Target, UPF0340 protein BN990_00564 (possibly one domain of it): MTQLLDRIRQEMKILQSEWDRSGHLHDGELFVLGCSTSEISGNRIGTLGSEEIAAVIFEQLLKLREQTGVHLVFQCCEHLNRALVVERETMNRYQLQEVSVIPVPKAGGSMASFAFKHLKNPVVVETISAHAGMDIGETMIGMHLKSVAVPLRFQQRNLGGARVNAAFTRPKRIGGHRAKYPDTNSTVTESCK

Starting design, a 63-residue minibinder: GESKYDKVIKYLKKYLKKKGLYKAEKESYASVIGIILEAEGKSLEEVAKIIEKELRKELAKEQ

Predicted complex (target, then binder):
């Protein structure tokens, strides 16, 4: 049991380090997490539960918030239409539409229900357009990302048994071949097809 | 329903209040760390002492 939690904690630290190196997390922006604790446990090792896994992930995300100033957003499962758990301050700042539900593990998922229990002044909102996000366990966070979502190719590809995908976003380009765009080669490595 | 860790969280809150270390803004952090440490097999008393030590370190930094 403790070996798996230690592994998950270390892999989360690596993922945070990759986010730091990416330079794509900015103060005040929305960061969405989709997370399947059952995918993380894979073929279970001992009696490790989804709440303990969620606690380790939540701890690391609080550190990420402290270091970057992002607003954390936790995606619920499809039973709640993949609605989002946020703090009320975030809802108010982004003028999001609140929905009336309390996420629980069987209808919301373990990670989102854990976040609802442990965030200050938690609310559930219907939709968001997040600036960046991480998907742990293929939970389809793409529906919550601003256009244009740009994949980040982390060297750490997994958290436990779950595949990790990460993305940031950039503004859409308009205009065509005569258009002038802001500086395209400053600090971001192009990550195209 | 109530988590199996609700007893841990209630114990920590009571312990930290007795020590004069309870702060509402630190409750979430303490509870999350408490869950992790209990899951690693530490007793409630061990968990409480570890969290107390962490919170005293943070108070020292704020001075």
């Amino acid at each position: 049991m403790t070996q798996l939690l230690d592994r998950i904690r270390q892999e989360m630290k690596i993922l945070q380090s990759e986010w730091d190196r990416s330079g794509h997390l900015h103060d005040g922006e929305l960061f969405v997490l989709g997370c399947s604790t059952s995918e993380i446990s894979g073929n279970r090792i001992g009696t490790l539960g989804s709440e303990e896994i969620a606690a380790v992930i939540f701890e690391q995300l609080l550190k990420l918030r402290e270091q970057t100033g992002v607003h954390l957003v936790f995606q619920c499962c499809e039973h709640l239409n993949r609605a989002l758990v946020v703090e009320r301050e975030t809802m108010n700042r982004y003028q999001l539409q609140e929905v009336s539900v309390i996420p629980v593990p069987k209808a919301g998922g373990s990670m989102a229900s854990f976040a609802f229990k442990h965030l200050k002044n938690p609310v559930v909102v219907e939709t968001i357009s997040a600036h960046a996000g991480m998907d742990i366990g293929e939970t389809m966070i793409g529906m919550h990302l601003k256009s244009v979502a740009v994949p980040l190719r982390f060297q750490q590809r997994n958290l436990g048994g779950a595949r990790v995908n990460a993305a940031f976003t950039r503004p859409k380009r308009i205009g065509g071949h005569r258009a002038k765009y802001p500086d395209t080669n400053s600090t971001v490595t192009e990550s195209c097809k | 329903g109530e988590s199996k860790y609700d007893k841990v969280i209630k114990y920590l809150k009571k312990y930290l209040k007795k020590k004069g270390l309870y702060k509402a803004e630190k409750e979430s952090y303490a509870s999350v760390i408490g869950i992790i440490l209990e899951a690693e097999g530490k007793s409630l008393e061990e968990v409480a002492k570890i969290i107390e030590k962490e919170l005293r370190k943070e108070l020292a930094k704020e001075q």

The site was a mostly helical surface of the target, with a hydrophobic patch (A55, V56, F58, F114) ringed by charged residues. The binder's third helix covered it with V32, I35 and I36. At the edges, binder S3, K4, Y5 and A39 met target E51 and E52, while binder D6 and E40 formed salt bridges with target K117 and R9, respectively.

The structures were computed, so every binding effect here is a prediction rather than a measurement.

## Trial 1: S28Q, S31E, I36V

This variant's affinity was estimated to be lower than that of the parent sequence, at this point the starting design. Binder S28 had hydrogen-bonded to the backbone of target H118, S31 had grazed that residue, and I36 had rested on target A55, V56 and E59. The variant could not be placed reliably, so its contacts were unknown. Valine may have left the patch underfilled, or the larger polar residues may have crowded H118.

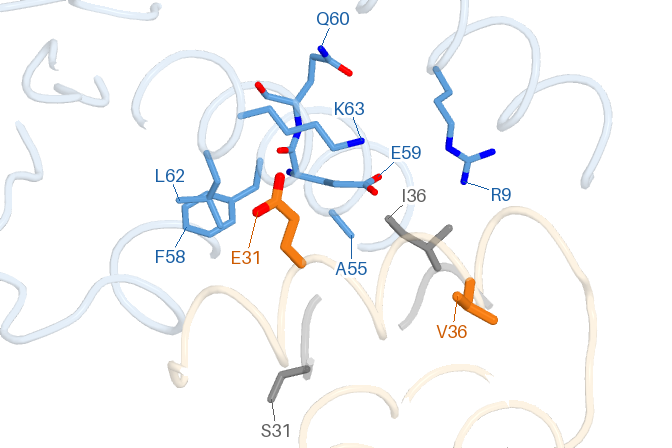
I36V and S31E overlaid on the parent's pose near target A55, F58 and E59, with old side chains gray, new ones orange and target residues blue. Here and below, any dashes link polar atoms that lie close in one sampled model; only those that persist from model to model count as bonds in the text.

## Trial 2: S31D, A39V

The predicted effect on binding was strongly negative, and no dependable binding mode emerged. Binder A39 had sat against target E52, where a branched valine might not fit. Aspartate at 31 also put a charge at the interface rim, and both residues favor helices less than alanine does.

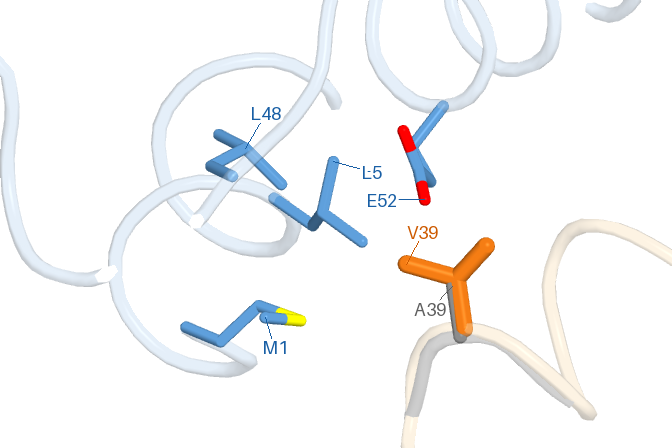
A39V overlaid on the parent's pose, with target L5, L48 and E52.

## Trial 3: I33M, E38Y, E45K

The binder bearing these substitutions was predicted to stick to the target far better than the parent sequence. The contacts did not explain it: binder M33 lay against target E59 as isoleucine had, and positions 38 and 45 made no lasting target contact before or after. Removing two glutamates and adding a lysine may have suited the acidic site, but no substitution was tested alone. All three were carried forward.

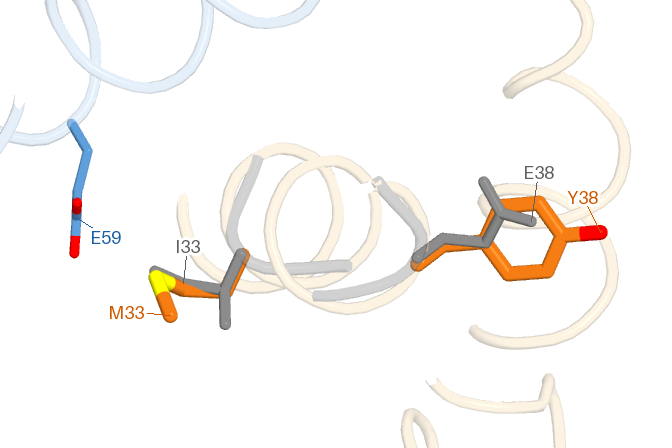
I33M and E38Y, with target E59.

## Trial 4: A24L, E25Y

A24L with E25Y was likely beneficial for binding, relative to the new parent sequence. Neither position, both in the binder's second helix, held a contact with the target before or after, but their neighbors shifted. The backbones of binder K26 and S28 gained hydrogen bonds to target K120, and binder Y29 settled against target F58. Meanwhile, S28 lost its bond to target H118, and binder V32 and M33 eased away from target E59.

The larger side chains may have repositioned this stretch of the binder from behind. Both were kept in the parent sequence.

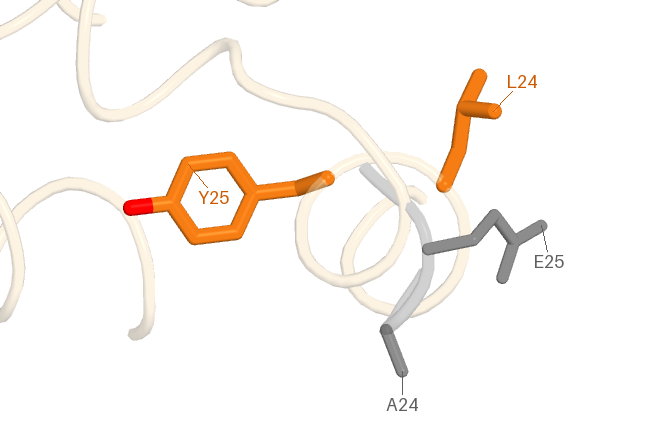
A24L and E25Y, with the old binder overlaid on the new pose and no target residue close enough to draw.

## Trial 5: E27G, E40Q

Affinity was estimated to be far below the parent's. Binder E40 had paired with target R9, despite lying near the like-charged target D6. Q40 gave up that salt bridge, touching target T2 and hydrogen-bonding to D6 instead. G27 lost a faint contact with target K120, and the K26 and S28 bonds to K120 disappeared, along with the Y29 contact on target F58. Glycine may have loosened the second helix, so either end of the interface could have been responsible.

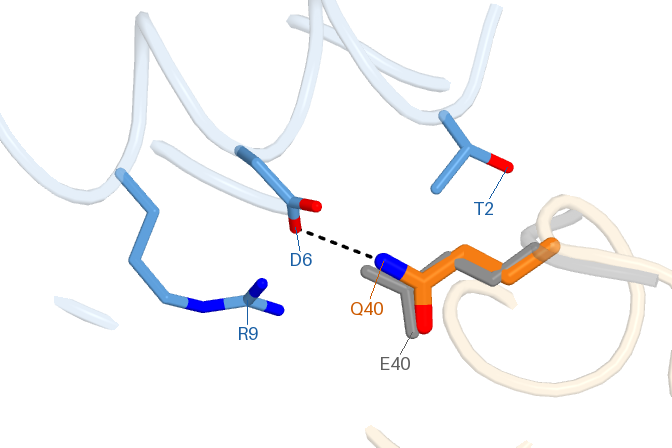
E40Q, with target T2, D6 and R9.

## Trial 6: I36Q, E40D

The computed effect on binding was strongly negative, leaving the variant's position on the target uncertain. Glutamine put a polar amide where binder I36 had covered target A55 and V56, which would be costly to bury. Aspartate kept the charge at 40 but, being one carbon shorter, may not have reached target R9.

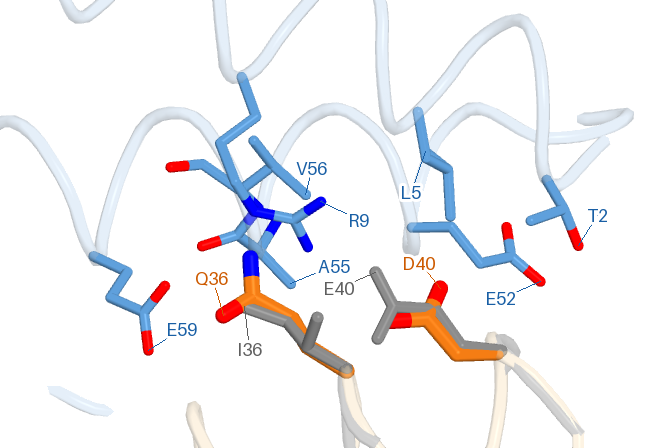
I36Q and E40D overlaid on the parent's pose, with target R9, A55, V56 and E59.

## Trial 7: S31M, M33G, A39K

This binder was expected to stick far worse than the parent sequence and had no trustworthy modelled placement. Binder S31 and M33 had only brushed target H118 and E59, respectively, but glycine could have destabilized the main binding helix. Lysine at 39 might seem a good partner for target E52, yet the spot that held alanine may have had no room for it.

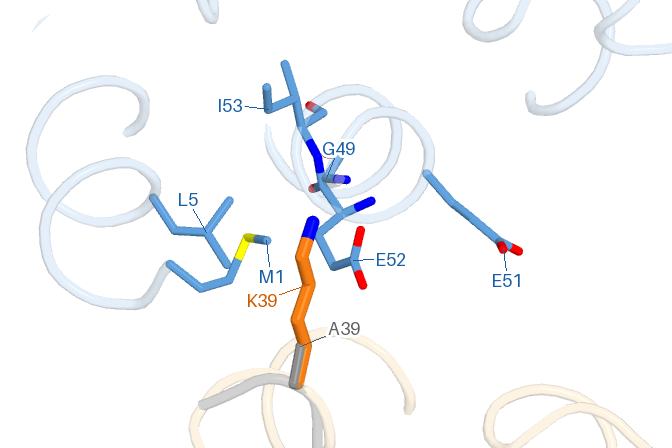
A39K overlaid on the parent's pose, with target L5, E51 and E52.

## Trial 8: E27Y, Y29I

This pair was likely detrimental to binding. Binder Y29 had lain against target F58, L62 and K120 while hydrogen-bonding to R65, E87 and the K120 backbone. I29 touched only target L62 and K63, and the K26 and S28 bonds to K120 were lost. Y27 gained contact with target L119 and K120, apparently too little to compensate. Isoleucine offers a hydrophobic surface but lacks tyrosine's reach and hydroxyl.

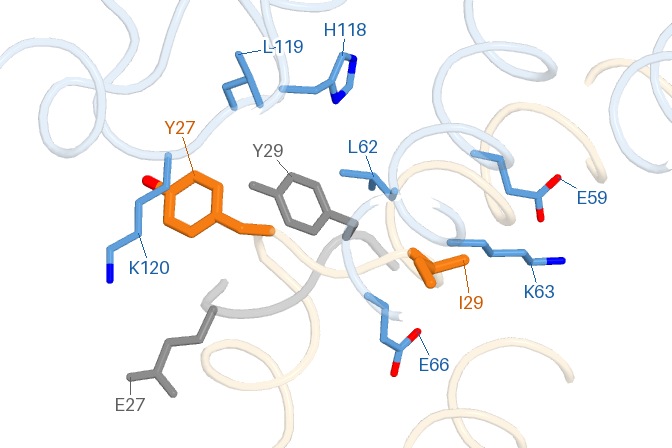
Y29I and E27Y, with target L62, K63, L119 and K120.

## Trial 9: S3T, K4I, I36V

The variant's estimated affinity fell far below the parent's, and its new contacts could not be assigned with confidence. Binder S3 had hydrogen-bonded to target E51, and K4 had formed a salt bridge with target E52. Threonine kept a hydroxyl, but isoleucine could not supply the charge. I36V again trimmed a central side chain, and the loss could have come from either region.

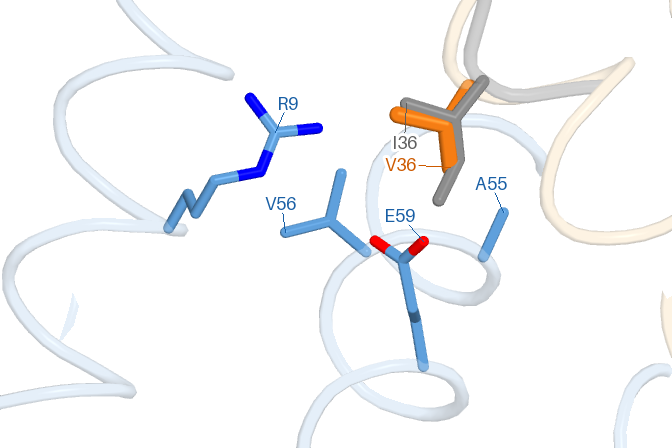
I36V, with target A55, V56 and E59.

## Trial 10: Y29Q, E40R

The modelled effect on binding was strongly negative. Binder Q29 kept contact with target L62 and K120 and a hydrogen bond to R65, and it bonded to the H118 backbone, but it lost F58 and E87. The K26 and S28 bonds to target K120 also went, though the binder's E27 backbone picked one up.

Binder R40 formed a salt bridge with target D6 and a backbone hydrogen bond to T2, but now faced the like charge of R9. The replacement bonds apparently did not make up for the lost ring and the original charge pair.

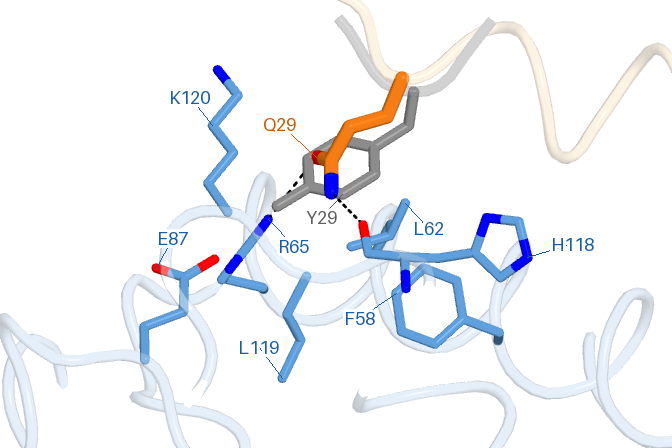
Y29Q, with target F58, L62, R65, E87 and K120.

## Trial 11: S3L, K26E, E27D

The binder carrying these three was predicted to hold the target far more weakly than the parent sequence. Leucine had no hydroxyl to continue the bond from binder position 3 to target E51. D27 gained a backbone hydrogen bond to target K120, but those from binder positions 26 and 28 were lost. K26E also made the binder more negative, which may have been unfavorable near an acidic site.

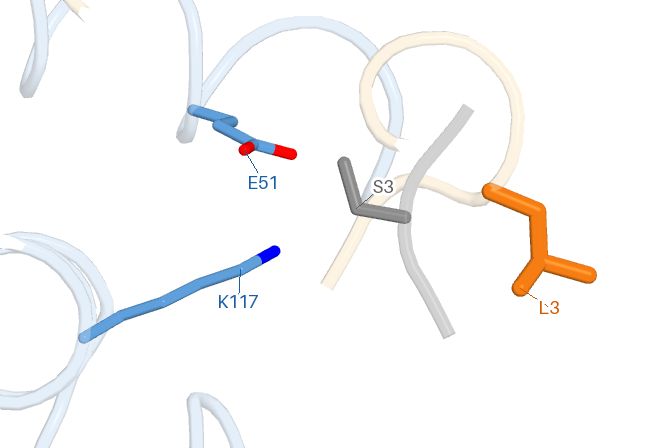
S3L, with target E51 and K117.

## Trial 12: I9V, S31V, I35T

These substitutions were likely very detrimental to binding. Binder T35 touched target E52 and A55 rather than F114, which binder Y5 now met. V31 pressed closer to target H118, while V9 lost a slight contact with K117 and H118. The binder's N-terminal region also lost the K4 and Y5 bonds to target E52 and the D6 bridge to target K117. Smaller side chains at 9 and 35 may have let the first helix slip.

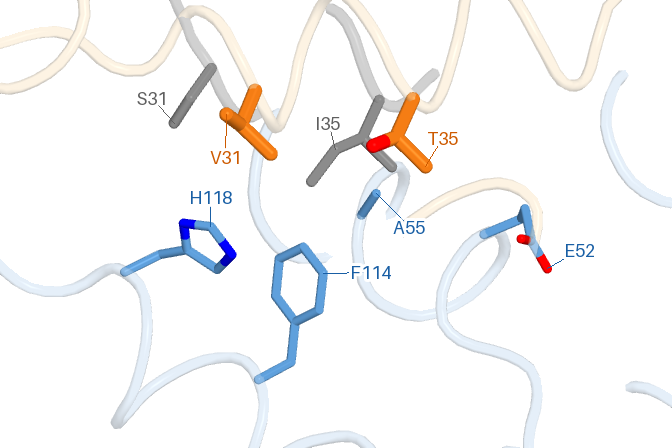
I35T and S31V, with target E52, A55, F114 and H118.

## Trial 13: K4I, E40I

Affinity was estimated to be much lower than the parent's, and the complex could not be modelled with any certainty. Binder K4 had paired with target E52, and binder E40 with target R9. Isoleucines could form neither salt bridge and would probably have left greasy surface facing both charges.

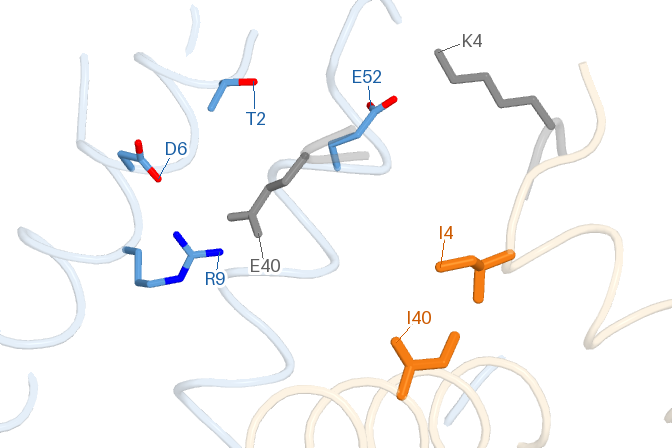
E40I and K4I overlaid on the parent's pose, with target D6, R9 and E52.

## Trial 14: Y5R, M33R, A39S

The predicted effect on binding was strongly negative, with no reliable arrangement of the two proteins. Binder Y5 had lain across target E51 and E52 and hydrogen-bonded to E52, while A39 had added a small nonpolar contact there. Arginines at 5 and 33 offered complementary charge to target E51, E52 and E59, so the result suggested that charge alone could not replace a close fit.

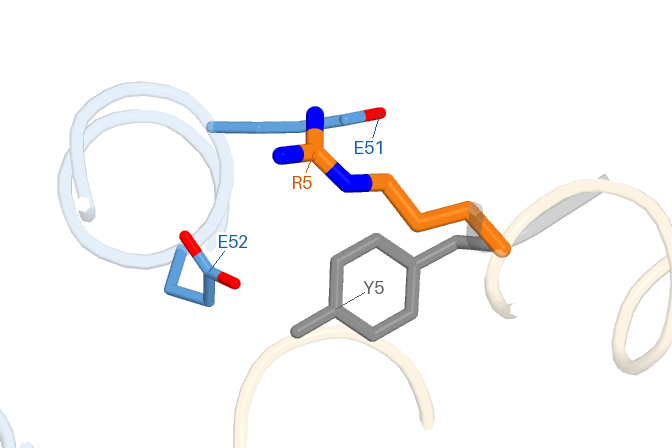
Y5R overlaid on the parent's pose, with target E51 and E52.

## Trial 15: S3K, D6W

This binder was expected to stick less well than the parent sequence. The binder's S3 hydrogen bond to target E51 and its D6 salt bridge to target K117 both vanished, and neither K3 nor W6 found a stable partner. Farther off, binder Y29 lost its bond to target E87. The short polar side chains seemed better matched to this edge.

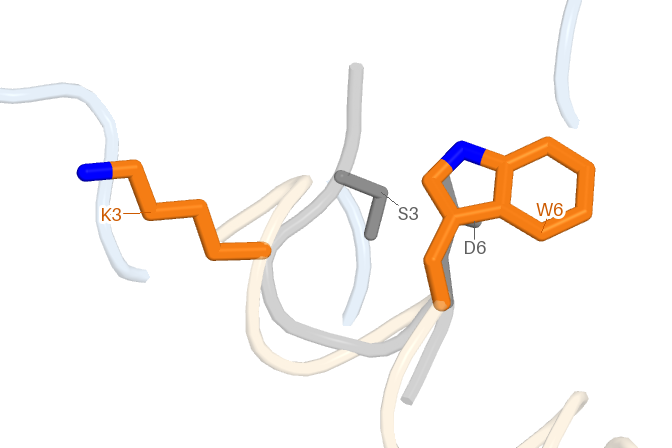
S3K and D6W, with the old binder overlaid on the new pose and no target residue close enough to draw.

## Trial 16: E27M, S31I, V47T

The combination was likely very detrimental to binding, and its binding mode was unresolved. Binder E27 and S31 had only skimmed target K120 and H118, respectively, so the old contacts explained little. Isoleucine may have crowded position 31. V47, in the fourth helix, had no lasting target contact, and a polar threonine there may have disturbed the binder's fold.

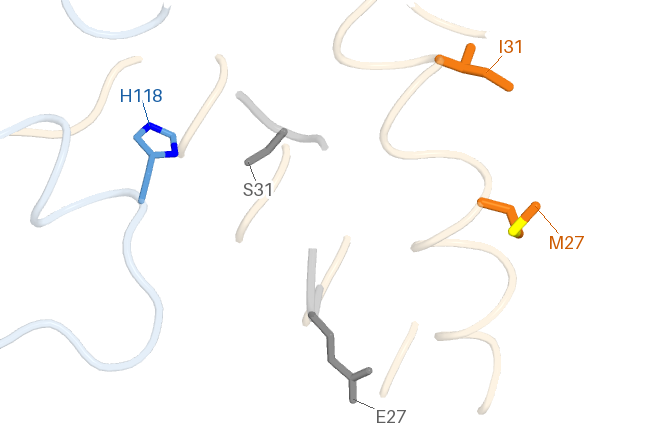
E27M and S31I overlaid on the parent's pose, with target H118.

## What the target wants

The best design overall came from trial 4: GESKYDKVIKYLKKYLKKKGLYKLYKESYASVMGIILYAEGKSLKEVAKIIEKELRKELAKEQ

It carried A24L, E25Y, I33M, E38Y and E45K, had a confidently modelled interface, and was predicted to bind far better than the starting design.

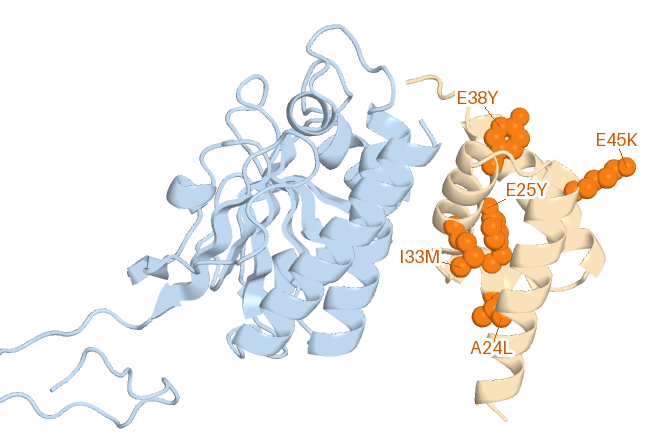
The whole final complex, with the target pale blue, the binder pale orange and side chains that differ from the start as orange spheres.

Because substitutions always came in groups, preferences at single positions are inferences. The predictions favor a hydrophobic center of binder V32, I35 and I36 over target A55, V56, F58 and F114, with the small S31 and A39 alongside. They favor tyrosine at 29, combining a ring against target F58 and L62 with hydrogen bonds to R65 and E87, and a backbone at 26 and 28 positioned to meet target K120. At the rim, they favor binder S3 for target E51, K4 and Y5 for E52, D6 for K117, and E40 for R9.

The predictions argue against smaller or polar residues at 35 and 36, bulk at 31 and 39, glycine in the helices, and replacing the rim's matched polar side chains. Both predicted gains left the main contact residues intact and came from changes around them.